A nanobody against a four-helix bundle protein

The surface this nanobody covers is mostly helical, with a hydrophobic patch of leucine, methionine and alanine bordered by charged and polar side chains. It belongs to our target, a four-helix bundle protein from Nitrosopumilales.

Target sequence: MTVTKIAKLPVFLNKIIDDITVIALSSQMLELRFKKSLDDETKVYFQQIRNRCNVISKNIYENADKFPSRH

Starting nanobody: EVQLVESGGRLVRTGGSLRLSCAASGRTFSIRAMGWFRQAPGKEREVVAAIVLSIGRTWHADFVKGRFTISRDNAKNTVYLQMNSLKPEDTAVYYCAASGIGPTDDYLFQYWGQGTQVTVSS

Every structure and binding outcome here is predicted by computer, not measured. Numbering is sequential along each chain, with no antibody scheme. Each round makes two changes to the best binder so far, the incumbent.

Round one tries Val52→Asp in CDR2 and Leu108→Phe in CDR3. The valine rests on target Thr21, the leucine on target Ala24 and Leu25. Predicted affinity decreases. Asp52 moves to target Val22, while Phe108 adds target Thr21 and Gln28. Placing a charge against a nonpolar surface may cost more than the ring recovers.

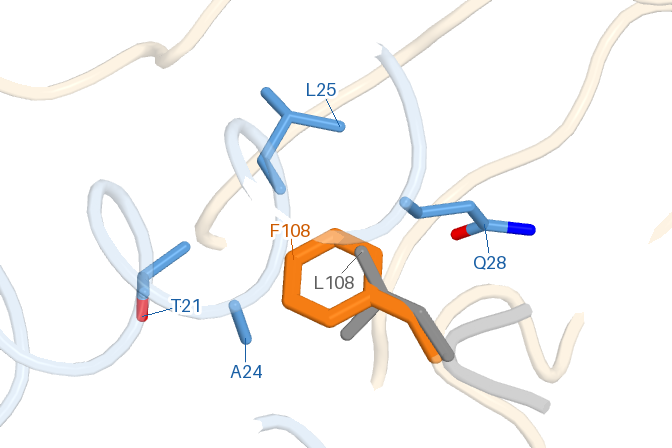
Leu108→Phe near target Thr21, Ala24, Leu25 and Gln28, with the old side chain gray, the new one orange and target residues blue. Only one of the repeated predictions is pictured each time, with dashes for its possible hydrogen bonds; the text goes by what most predictions agree on, which may be fewer bonds.

Round two brings Ile55→Val and Asp106→Gly. The isoleucine grazes target Asp18 and Val22, and the aspartate grazes target Arg50 and Asn51. Predicted affinity is about the same, so the incumbent stays. Val55 settles against target Asp18, and Gly106 hydrogen-bonds to target Arg50 through the backbone. Neither old side chain seems to contribute much.

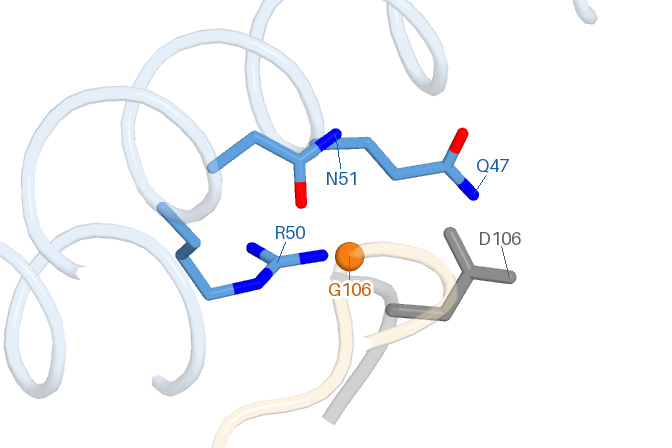
Asp106→Gly beside target Gln47, Arg50 and Asn51.

Round three makes Arg27→Tyr and Arg32→Leu in CDR1. Arg27 only brushes target Ile6, but Arg32 hydrogen-bonds to target Asn14 and Tyr61, lies against Ile17 and Thr21, and forms a salt bridge with Asp18. Predicted affinity hardly moves, and neither change is kept. Leu32 retains only target Ile17, while Tyr27 brushes target Val3. The contacts do not explain why losing that polar network costs so little.

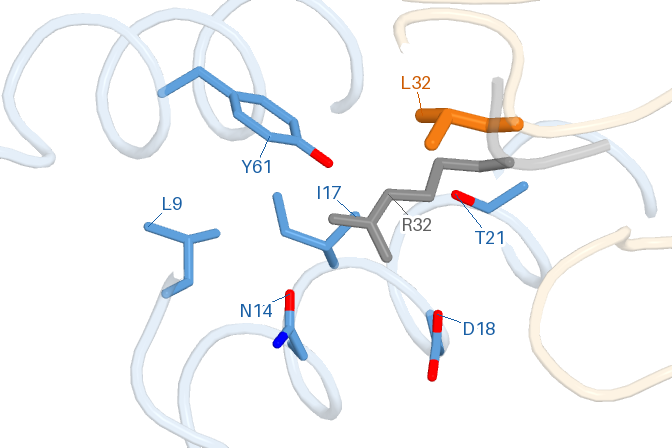
Arg32→Leu among target Asn14, Ile17, Asp18, Thr21 and Tyr61.

Round four pairs Arg32→Tyr with Ser54→Asp, replacing the arginine's salt bridge and the serine's hydrogen bond to target Asp18. Predicted affinity is far lower. No reliable pose emerges, but removing both partners of that aspartate and setting another negative charge nearby could well cause repulsion.

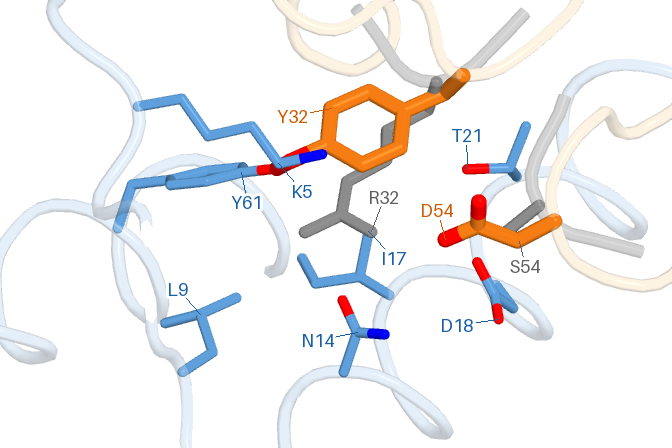
Arg32→Tyr and Ser54→Asp with target Asn14, Asp18 and Tyr61.

In round five, Arg32→Ser shortens the same arginine, and Ile55→Lys replaces a light touch on target Asp18 and Val22. Predicted affinity decreases sharply, and the binder cannot be placed with confidence. Serine is probably too short to cover the arginine's site, though the lysine may share the blame.

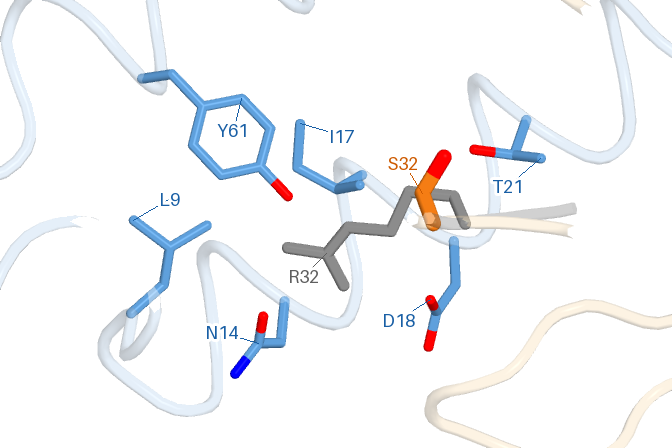
Arg32→Ser with target Asn14, Ile17, Asp18 and Tyr61.

Round six tries Arg57→Tyr and Asp106→Asn. The arginine skims target Val22, the aspartate target Arg50 and Asn51. Predicted affinity is essentially unchanged, leaving the starting design as incumbent. Tyr57 lies on target Val22 and Leu25, and Asn106 gains a backbone hydrogen bond to target Arg50. Extra contacts, it seems, need not bring a net gain.

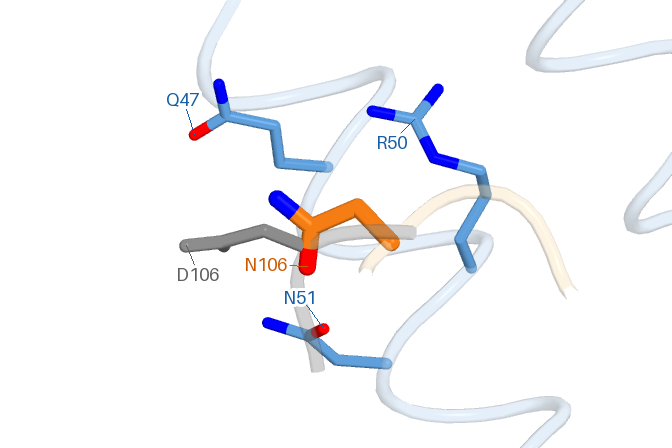
Asp106→Asn beside target Gln47, Arg50 and Asn51.

Round seven makes Ile101→Met and Leu108→Ile in CDR3. The old isoleucine touches target Tyr61, the old leucine target Ala24 and Leu25. Predicted affinity increases, and this becomes the incumbent. Met101 keeps target Tyr61 and reaches Ile6, Ile108 holds only target Leu25, and binder Asp106 gains a backbone hydrogen bond to target Arg50. Reshaping these hydrophobic side chains may seat the loop better, though we cannot credit either alone.

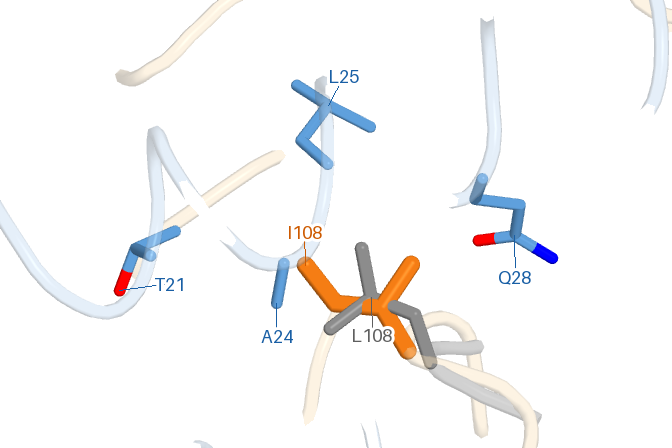
Leu108→Ile near target Thr21, Ala24, Leu25 and Gln28.

Round eight combines Arg32→Thr, at the network around target Asp18, with the reversion Ile108→Leu, on target Leu25. The result is lower predicted affinity. The pose shifts, Thr32 makes only glancing contacts, and binder Asp106 loses its bond to target Arg50. These losses probably outweigh a new backbone hydrogen bond between Leu108 and target Gln28.

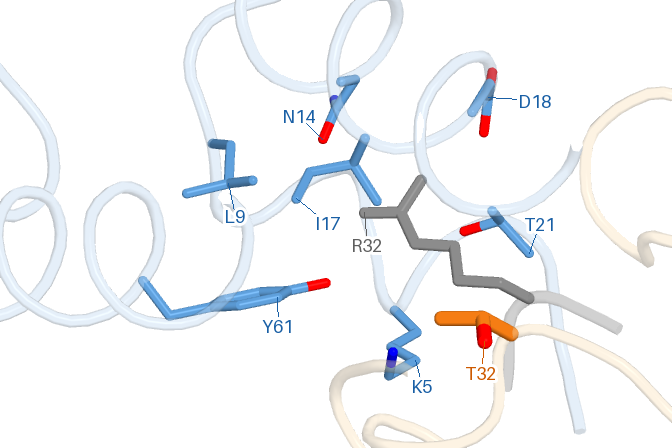
Arg32→Thr with target Lys5, Asp18, Thr21 and Tyr61.

Round nine replaces two serines, Ser30→Arg and Ser54→Gly. The first has no stable target contact, and the second hydrogen-bonds to target Asp18. Predicted affinity is higher, so both changes join the incumbent. Arg30 lies against target Tyr61, Gly54 scarcely reaches target Asp18, and binder Ile108 picks up target Ala24. Arginine often packs well against aromatic rings, which may more than repay the lost hydrogen bond.

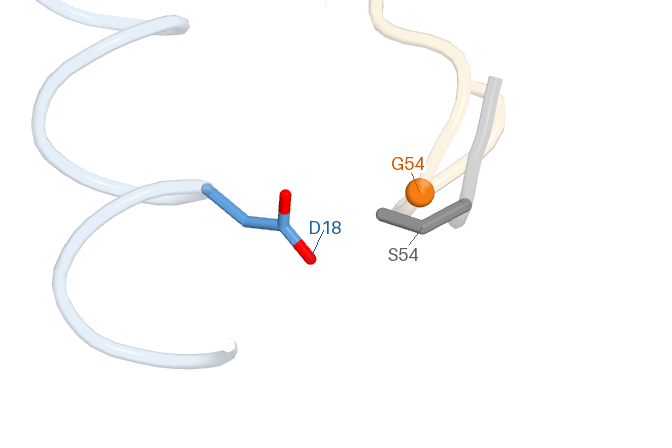
Ser54→Gly beside target Asp18.

Round ten tries Phe29→Gly and Arg32→Asn, removing a ring that rests on target Ile6 and the arginine that bridges to target Asp18. Predicted affinity decreases. Gly29 just grazes target Tyr61, and Asn32 keeps only target Thr21. CDR1 has likely given up too much nonpolar and polar contact at once.

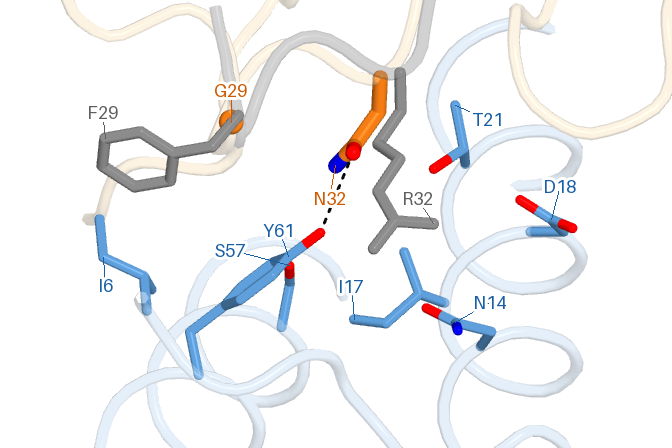
Arg32→Asn and Phe29→Gly with target Ile6, Asp18, Thr21 and Tyr61.

Round eleven makes Phe29→Leu and Trp59→Gln. The phenylalanine touches target Ile6, while the tryptophan spreads over target Val22, Leu25, Ser26 and Met29. Here predicted affinity is lower. Leu29 moves to target Ala7, and Gln59 keeps target Leu25 and Met29 and hydrogen-bonds to Ser26. That bond may be poor compensation for broad aromatic cover on a hydrophobic patch.

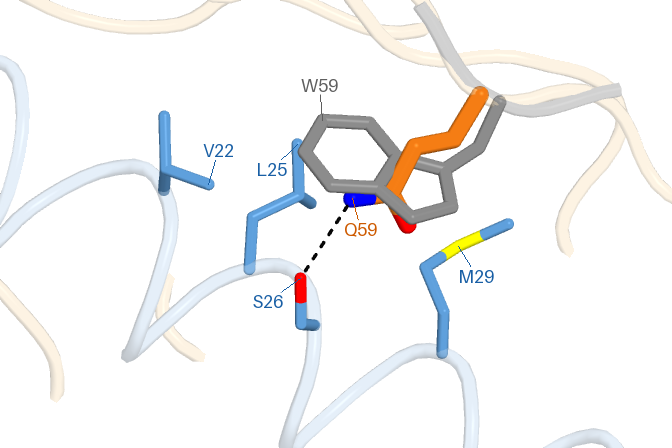
Trp59→Gln over target Val22, Leu25, Ser26 and Met29.

Round twelve enlarges two small residues, Ala50→Val and Gly54→Lys. The alanine sits on target Leu25 and Met29, and the glycine brushes target Asp18. Predicted affinity is much lower. Val50 keeps the same partners and Lys54 leans on target Asp18 without a salt bridge, while binder Arg30 loses target Tyr61 and binder Val52 loses target Thr21. The added bulk may push neighboring contacts apart.

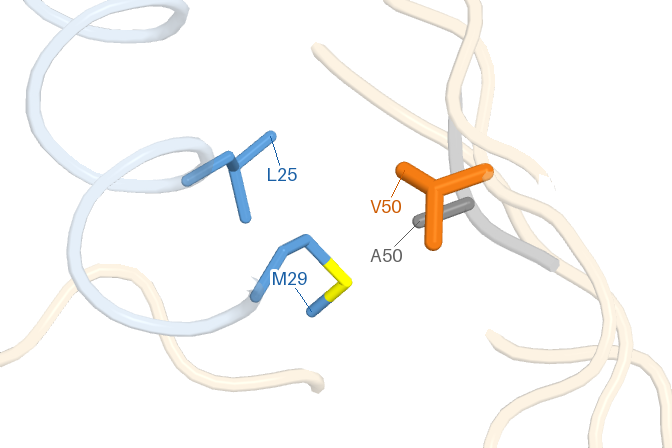
Ala50→Val against target Leu25 and Met29.

Round thirteen brings Val52→Lys and Asp105→Val. The valine rests on target Thr21 and Val22, and the aspartate skims target Gln47, Arg50, Asn51 and Asn54. We see a large decrease in predicted affinity. Lys52 forms a salt bridge with target Asp18, but binder Ile55 loses its contact there, and Val105 sits loosely among polar residues. Together with round one, this suggests that position 52 suits neither charge, though neither was tested alone.

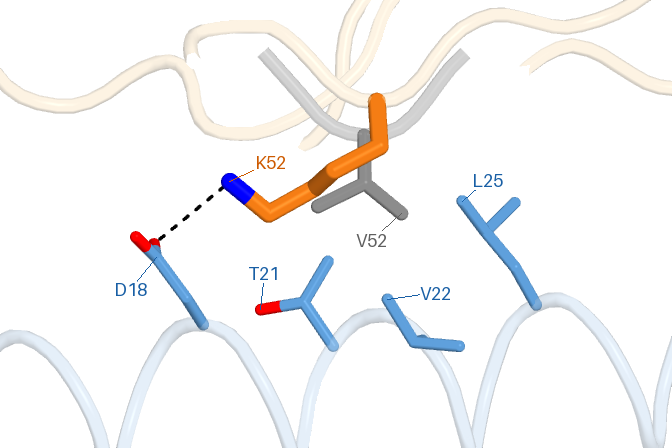
Val52→Lys near target Asp18, Thr21, Val22 and Leu25.

Round fourteen pairs Arg32→Lys with Asp106→Ser. The arginine links target Asn14, Asp18 and Tyr61, and the aspartate has its backbone bond to target Arg50. Predicted affinity is lower. Lys32 still hydrogen-bonds to target Tyr61 but misses Asn14 and Asp18, and Ser106 loses the backbone bond. Binder Tyr107 gains packing as Ile108 loses it. Positive charge alone apparently cannot reproduce the bonds of arginine's branched tip.

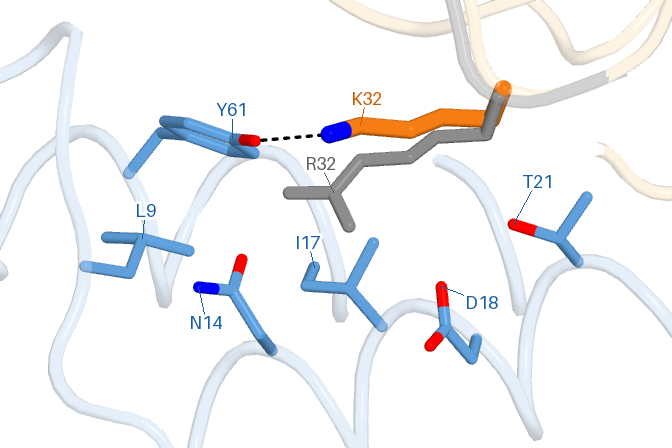
Arg32→Lys among target Asn14, Ile17, Asp18, Thr21 and Tyr61.

Round fifteen tries Arg32→Ile, at that same network, and Ile108→Tyr, where the isoleucine covers target Ala24, Leu25 and Gln28. Predicted affinity decreases steeply. The pose shifts, with Ile32 touching only target Thr21 and Tyr108 leaving the patch to graze target Arg50. Binder Arg30 abandons target Tyr61 for Asn14 and Asp18. An aromatic ring may fit poorly at 108, which would agree with round one.

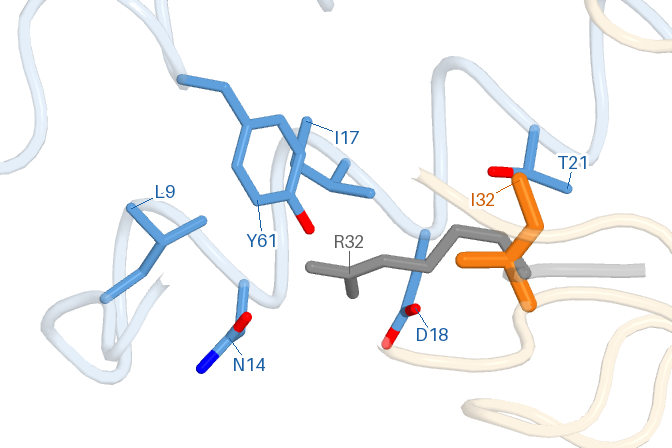
Arg32→Ile with target Asn14, Asp18, Thr21 and Tyr61.

Round sixteen makes Pro103→Thr and Thr104→Asp, at CDR3 positions with no lasting target contact. Predicted affinity increases, giving a new incumbent. Asp104 forms a salt bridge with target Lys58, Thr103 brushes target Asn54, and binder Met101 now lies against target Thr21, Ala24 and Cys53. The charge pair may anchor the loop, while removing proline may free it to settle.

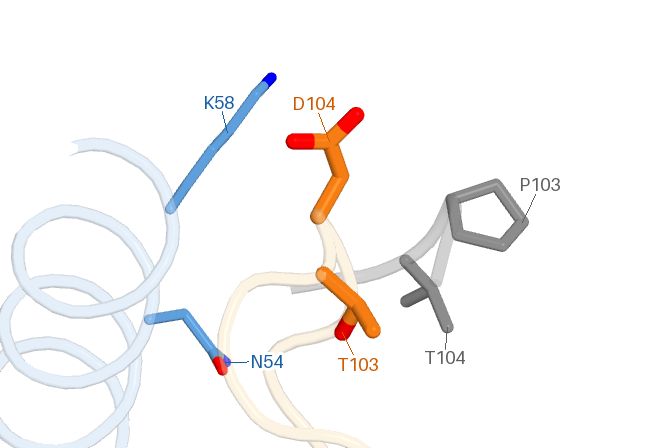
Thr104→Asp and Pro103→Thr near target Asn54 and Lys58, with the old binder laid onto the new pose.

That incumbent is the best design overall, carrying Ser30→Arg, Ser54→Gly, Ile101→Met, Pro103→Thr, Thr104→Asp and Leu108→Ile. Its predicted affinity is far higher than the starting design's, although confidence in the modelled interface is only moderate.

Final nanobody: EVQLVESGGRLVRTGGSLRLSCAASGRTFRIRAMGWFRQAPGKEREVVAAIVLGIGRTWHADFVKGRFTISRDNAKNTVYLQMNSLKPEDTAVYYCAASGMGTDDDYIFQYWGQGTQVTVSS

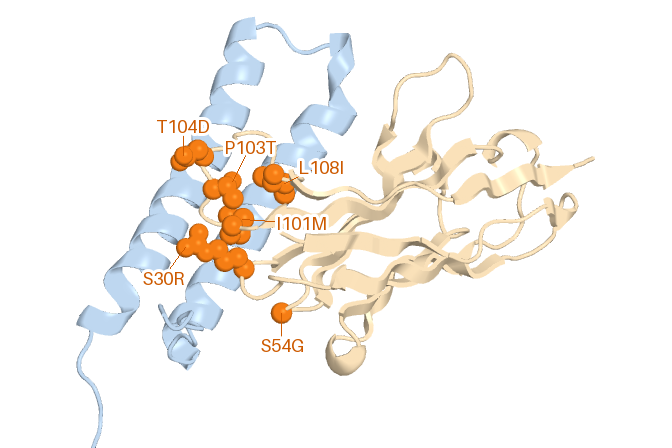
The final complex, with the target pale blue, the binder pale orange and side chains that differ from the start as orange spheres.

So what does this target want? The changes came in pairs, so preferences at single positions are inferences. The predictions favor hydrophobic cover along the target helix from Ile17 to Leu32, supplied by binder Val47, Ala50, Val52, Trp59, Met101, Ile108 and Phe109. Around it they favor acidic side chains, with binder Glu44, Asp62 and Asp104 meeting target Lys35, Arg33 and Lys58, respectively. CDR3 adds backbone hydrogen bonds to target Gln28, Arg50 and Asn54.

They also favor arginine at binder position 30, against target Tyr61, and at 32, linking target Asn14, Asp18 and Tyr61. Every round that replaces Arg32 lowers predicted affinity, except the one pairing leucine with Arg27→Tyr. Finally, the predictions favor a binder that avoids charge at 52, added bulk at 50 and 54, an aromatic ring at 108, and the loss of the rings at 29 and 59.